The target is the CATRA-Associated Small Protein domain-containing protein of Saccharothrix sp. NRRL B-16348, possibly just one domain of it: MVTADRIDAELIEDARAVLDDIVSWKLVPPRWDVVAAFLRNLLAALDTDDAEGFRDAVLELELTGPARYTRVGHAEATVTSARDDVLELVGAVVDGLDVDRSLSEDTAEGHD

The starting design is a 77-residue minibinder: MSRRRYRIVIIILRLLLTIVKLQLELAYLMRNKKKLSEEDREEIEAEIKRLKRIKKRLKEKLARVIEEEARERAKEQ

Folding the sequences together gives this model.
Amino acid sequence: MVTADRIDAELIEDARAVLDDIVSWKLVPPRWDVVAAFLRNLLAALDTDDAEGFRDAVLELELTGPARYTRVGHAEATVTSARDDVLELVGAVVDGLDVDRSLSEDTAEGHD
Amino acid sequence: MSRRRYRIVIIILRLLLTIVKLQLELAYLMRNKKKLSEEDREEIEAEIKRLKRIKKRLKEKLARVIEEEARERAKEQ
Repeated sequence: MVTADRIDAELIEDARAVLDDIVSWKLVPPRWDVVAAFLRNLLAALDTDDAEGFRDAVLELELTGPARYTRVGHAEATVTSARDDVLELVGAVVDGLDVDRSLSEDTAEGHD
Repeated sequence: MSRRRYRIVIIILRLLLTIVKLQLELAYLMRNKKKLSEEDREEIEAEIKRLKRIKKRLKEKLARVIEEEARERAKEQ
């Protein structure tokens, strides 16, 4: 059992980092479908406060991304930037992360 | 069938972790080169940060899968 089974601040920062990276990725279209599925998993994990699912989705997104120094494999295939549906999912996850911060601000900045 | 699956996943995660550790060592060696452009240095630092995130998450995943496999083994006892 991991010590605290929560979506902690470090995990949220890791998620923000990979979400930011996605905007610059160049992938073949089938890989974008995989990214979309993992983003849906990430959003679902946020909605249900599922720390394990959240960690898994972050890792899977990281592993799906292109290597910065090499582009190996199906080099002749046409790569594209993220489609609108993927960017909408990224935005939805970012919005979900911001809601979580807003709830924290309510407790901290409220009249006490 | 689930036991065989756990063993396969553990092997894959250990291999991925080894690969990431080697990639980190390479990135550290490249960072120490004296004739890097500022652009290349920034790319290397970003890659190191990314690899460290992946390494941490792989270690966490491996630990969870090992624990799950142990729980499944205990159920079959």

The site on the target has an acidic helical face (E10, D14, D21, E52, D56, E62), nonpolar patches (L11, A17, L59, L63) and a loop from G65 to Y69. The binder meets it mainly with its second helix. All structures here are computed, and every verdict on binding is a prediction from a modeled interface, not a measurement. Each design changes the parent sequence, meaning the best one so far.

## Design 1: position 47

Does E47->T improve or worsen predicted binding? It improves it, and the change is carried forward. In the binder's second helix, E47 packs against target R68 and forms a salt bridge with it. Threonine keeps only the packing, and binder E43 also loses its bridge to R68. In exchange, binder D40 pairs with target R71, while binder R50 pairs with target E62 and hydrogen-bonds to the P66 backbone. A shorter side chain may let the helix settle better against the loop.

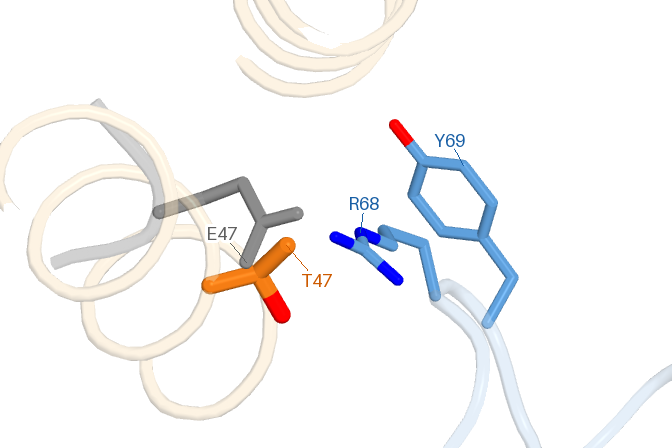
E47->T beside target R68 and Y69, with the old side chain gray, the new one orange and target residues blue. These views use one predicted model apiece and draw its polar contacts as dashes; only those that persist from model to model count as bonds in the text.

## Design 2: position 53

Is R53->L predicted to be affinity-enhancing, affinity-reducing or neutral? Strongly affinity-reducing. Binder R53 lies against target D14, A17 and E62 and forms salt bridges with D21 and E62. With leucine, no reliable binding arrangement emerges, probably because a nonpolar side chain leaves these acids without a partner.

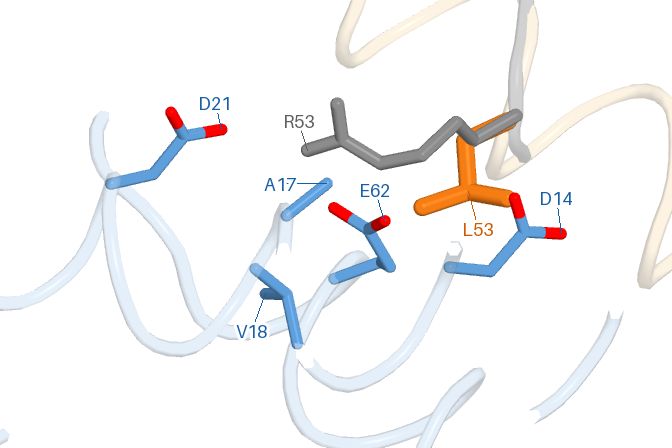
R53->L overlaid on the parent's pose, near target D14, D21 and E62.

## Design 3: position 26

Would L26->E be preferred over the parent sequence? No, the parent is predicted to bind far better. L26, in the binder's first helix, has no lasting contact with the target, yet the variant cannot be placed with confidence. Contacts do not explain this; a charge here might disturb the binder's own fold.

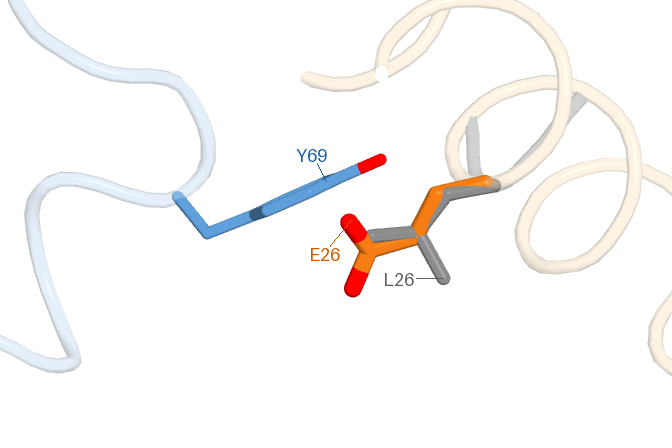
L26->E overlaid on the parent's pose, with target Y69.

## Design 4: position 54

Is predicted binding stronger or weaker with I54->V? Neither; it is about equal, and the parent stays. Binder I54 rests on target E62, and valine touches both E62 and L63. Binder D40 and R50 lose their salt bridges, though R50 now packs against E62. A smaller branched, nonpolar residue seems adequate here.

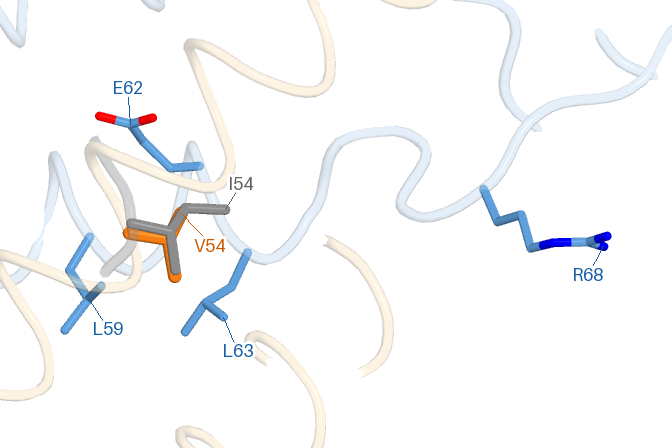
I54->V among target L59, E62, L63 and R68.

## Design 5: positions 23 and 58

Do Q23->W and L58->W together improve or worsen modeled binding? They worsen it. Binder Q23 packs against and hydrogen-bonds to target R68, whereas tryptophan rests on A67. At binder position 58, contact moves from target L59 to L63. The D40 and R50 salt bridges also disappear. The bulky rings may shift the fit, but neither can be blamed alone.

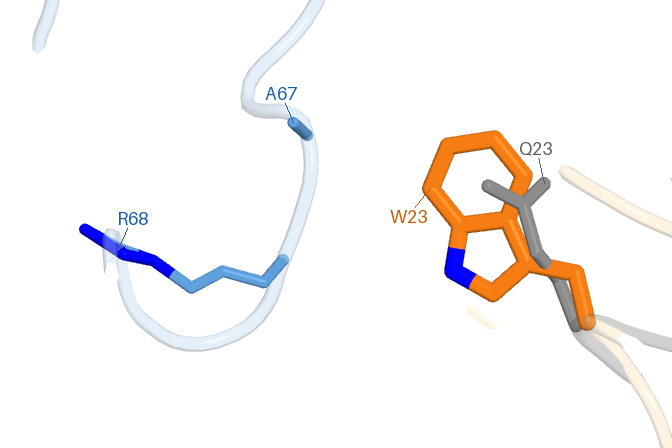
Q23->W beside target A67 and R68.

## Design 6: positions 56 and 57

How would you classify K56->S with R57->F? Strongly affinity-reducing, by prediction. Binder K56 forms salt bridges with target E10 and D14, while binder R57 pairs with D14 and packs against L11 and L59. The variant has no convincing pose. Phenylalanine might suit the leucines, but removing both positive charges from this acidic patch is the likely cost.

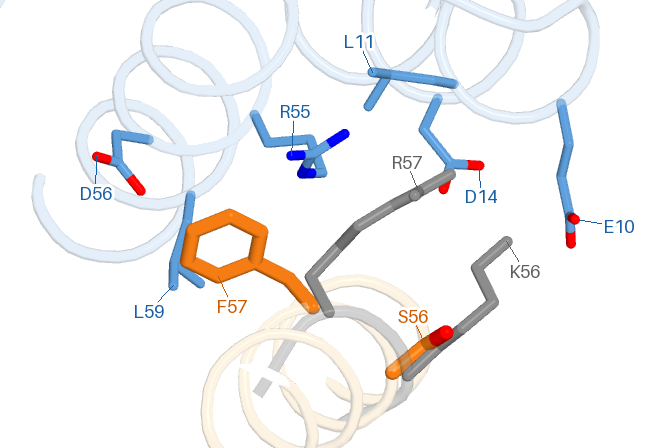
K56->S and R57->F overlaid on the parent's pose, near target E10, L11, D14 and L59.

## Design 7: positions 26 and 53

Would L26->D with R53->Q be favored for engaging the target? No, the parent sequence is expected to bind much better, and the variant's placement is uncertain. Glutamine is polar but cannot reproduce arginine's salt bridges to target D21 and E62. Aspartate again puts an acid at binder position 26, away from the contacts. Either change could be enough.

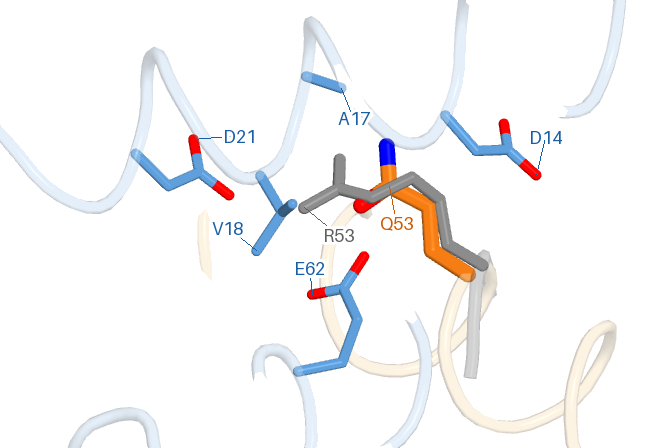
R53->Q overlaid on the parent's pose, near target D14, D21 and E62.

## Design 8: positions 27 and 64

Which word fits predicted binding with A27->R and R64->K, stronger or weaker? Weaker, by a wide margin, with no dependable pose. Binder A27, in the first helix, makes no regular target contact. Binder R64 sits near the like-charged target R55, and lysine keeps that charge. The contacts reveal neither the cause nor which change is responsible.

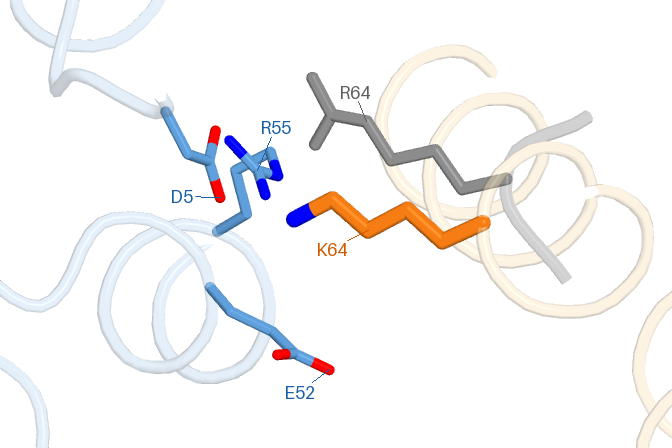
R64->K overlaid on the parent's pose, near target D5, E52 and R55.

## Design 9: position 27

Does A27->M help or hurt predicted binding? Neither; it looks neutral, so alanine stays. Methionine also makes no lasting contact with the target, and the bridge from binder D40 to target R71 is lost at no evident cost. Extra size alone appears tolerable at this position.

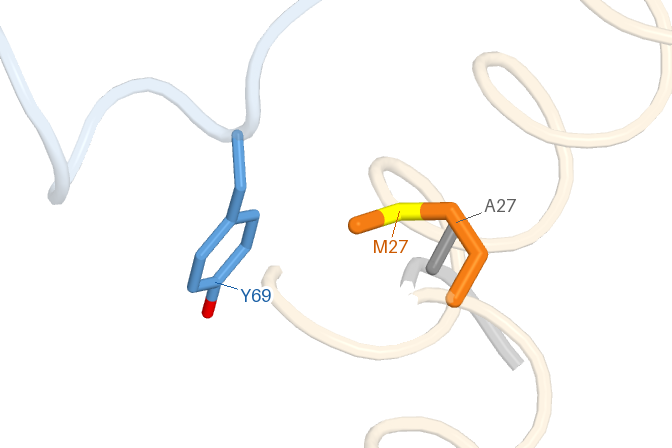
A27->M with target Y69.

## Design 10: position 30

Is M30->I expected to enhance affinity, reduce it or leave it alone? To enhance it, and this design becomes the parent sequence. M30, in the binder's first helix, packs against target Y69, while isoleucine only grazes the ring. Added contact therefore cannot explain the gain; a less flexible side chain may fit better beside the loop.

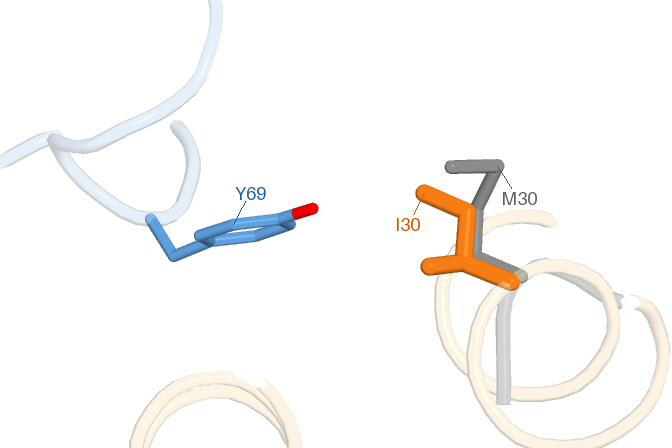
M30->I beside target Y69.

## Design 11: position 44

Would I44->V be preferred over the parent sequence? No; neither is predicted to bind better, and isoleucine stays. Both residues pack against target Y69 from the binder's second helix. Valine has one carbon fewer but seems to offer the ring enough nonpolar surface in this setting.

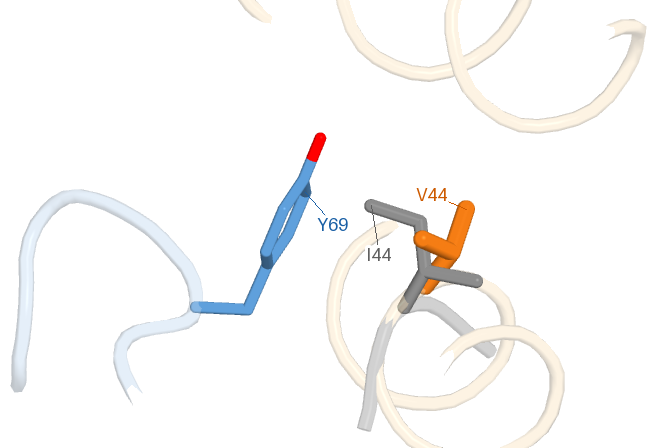
I44->V beside target Y69.

## Design 12: position 50

Is modeled binding stronger or weaker with R50->H? Much weaker. Binder R50 hydrogen-bonds to the backbone of target E62, G65 and P66, packs against the last two, and forms a salt bridge with E62. The histidine variant yields no trustworthy pose. Shorter and mostly uncharged, histidine probably cannot span this network.

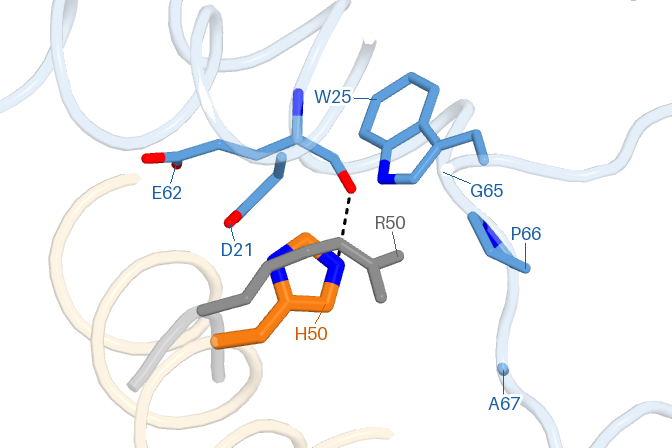
R50->H with target D21, E62, G65 and P66.

## Design 13: position 53

Does R53->N improve or worsen predicted binding? It worsens it sharply, leaving the binder without a clear placement. Asparagine can form hydrogen bonds, but it has neither the charge nor the reach with which arginine links target D21 and E62. Polarity alone seems insufficient.

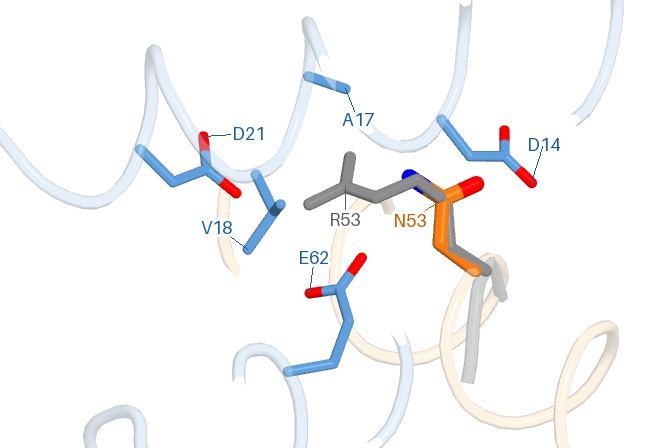
R53->N overlaid on the parent's pose, near target D14, D21 and E62.

## Design 14: positions 37 and 53

How would you classify the predicted effect of S37->E with R53->M? Strongly affinity-reducing, again without a reliable pose. S37 lies in a binder loop and has no persistent target contact. Methionine mimics arginine's long stem but cannot form its salt bridges. That loss fits the other results at position 53, although S37->E may contribute.

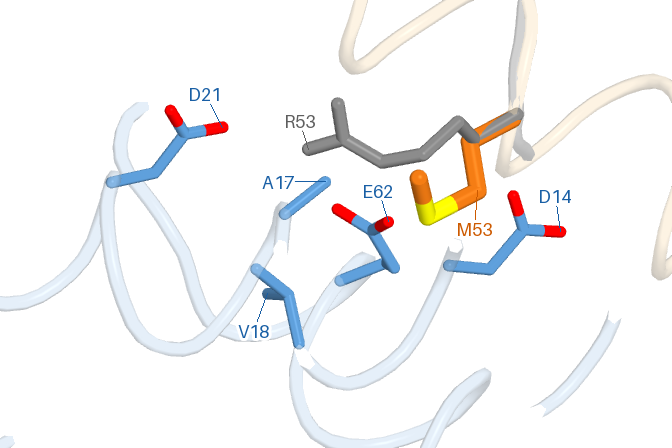
R53->M overlaid on the parent's pose, near target A17, D21 and E62.

## Design 15: position 54

Would I54->D be the better choice for engaging the target? No, the parent sequence is modeled to bind far better, and the variant finds no settled position. Aspartate puts a negative charge where isoleucine rests against target E62. Repulsion and lost nonpolar packing would explain why it fares so differently from valine.

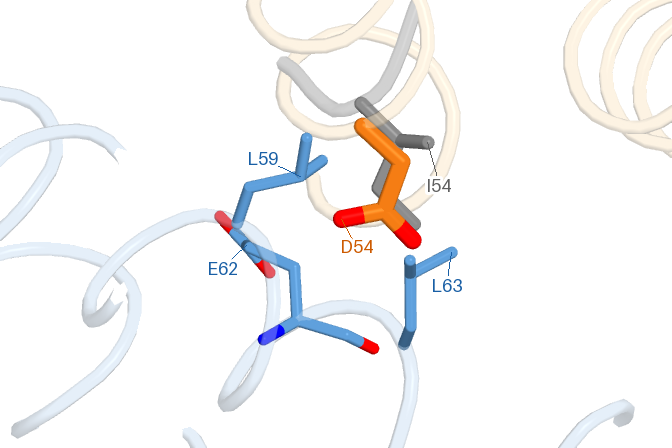
I54->D overlaid on the parent's pose, near target L59, E62 and L63.

## Design 16: positions 50 and 64

Is predicted binding stronger or weaker with R50->K and R64->T? Far weaker, with no credible pose. Lysine keeps the charge but lacks the broad guanidinium group that lets arginine bond to several target backbone oxygens at once. Threonine replaces an arginine that packs against target R55 despite their like charges. The two effects cannot be separated.

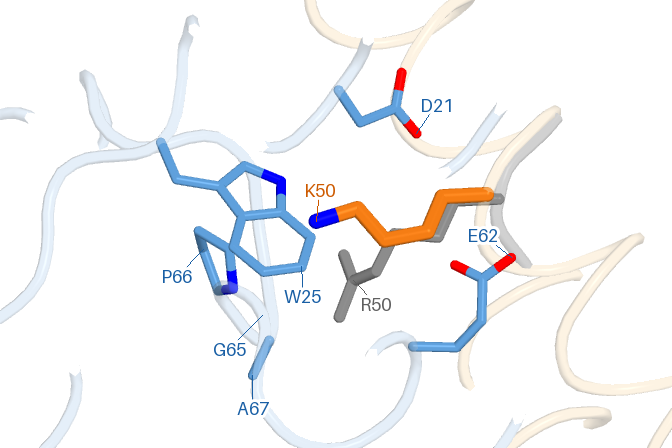
R50->K overlaid on the parent's pose, near target E62, G65 and P66.

## Design 17: positions 43 and 47

Do E43->N and T47->D improve or worsen predicted binding? They improve it, and both are carried forward. Binder E43 packs against target Y69, and asparagine adds contact with R68. T47, which by now only brushes Y69, gives way to an aspartate that packs against target A67 and R68 and hydrogen-bonds to the backbone of R68 and Y69.

Binder K34 also gains a hydrogen bond to Y69, while R50 loses its E62 salt bridge and its bond to P66. Aspartate's short carboxylate suits backbone NH groups, a plausible source of the gain, but the credit belongs to the pair.

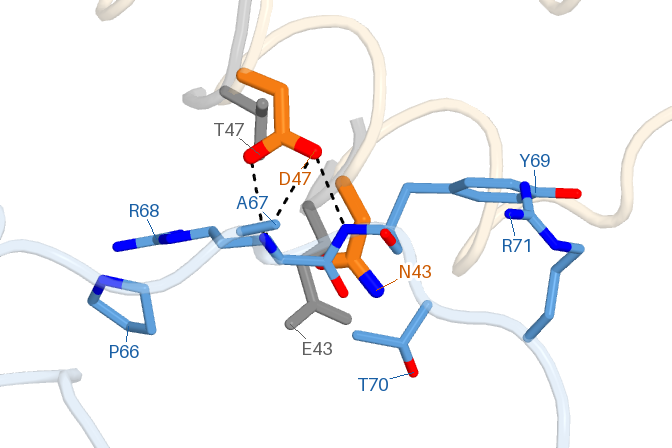
E43->N and T47->D along the target loop, including A67, R68 and Y69.

## Design 18: position 44

In this new parent sequence, is I44->V predicted to be affinity-enhancing, affinity-reducing or neutral? Affinity-reducing, so isoleucine stays. Both residues still pack against target Y69, and the contacts do not show why a once-neutral change now costs something. With the loop held differently, the missing carbon may matter more.

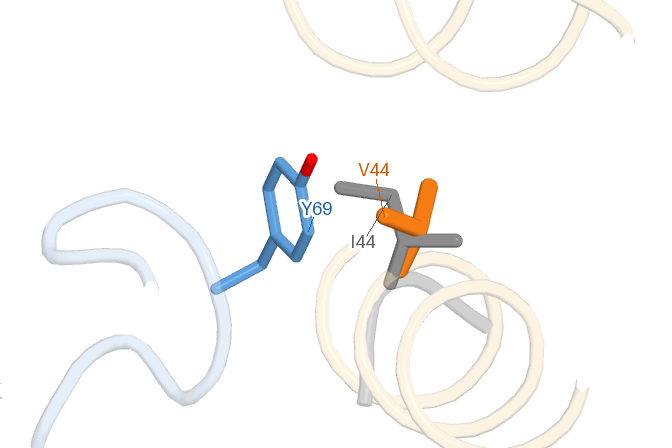
I44->V beside target Y69.

## What the target wants

The best overall is design 17, which differs from the start by M30->I, E43->N and E47->D and is predicted to bind far better: MSRRRYRIVIIILRLLLTIVKLQLELAYLIRNKKKLSEEDRENIEADIKRLKRIKKRLKEKLARVIEEEARERAKEQ

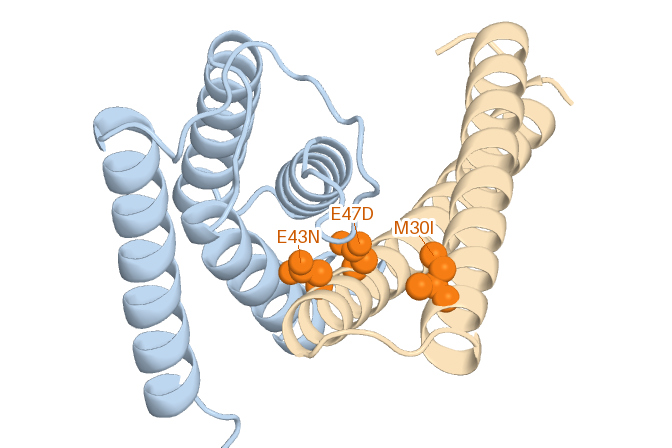
The final complex, with the target pale blue, the binder pale orange and the changed side chains as orange spheres.

The predictions favor a positively charged helix along the target's acidic face. Binder position 53 calls for arginine to bridge target D21 and E62, and position 50 for arginine to bond to the E62 and G65 backbone. Binder K56 and R57, tested only together, are best kept opposite target E10 and D14. Binder K61 and R64 add salt bridges to target D56 and D5.

Alongside these charges, the models favor isoleucine or valine at binder position 54, near target E62 and L63, with binder L58 resting on L59. At the target loop they prefer short polar residues, N43 with D47, and isoleucines at 30 and 44 against Y69.

They argue against removing the central positive charges, placing acids at binder positions 26 or 54, and putting tryptophans at both 23 and 58. Even a change that looks neutral, such as I44->V, needs checking again once its neighbors change.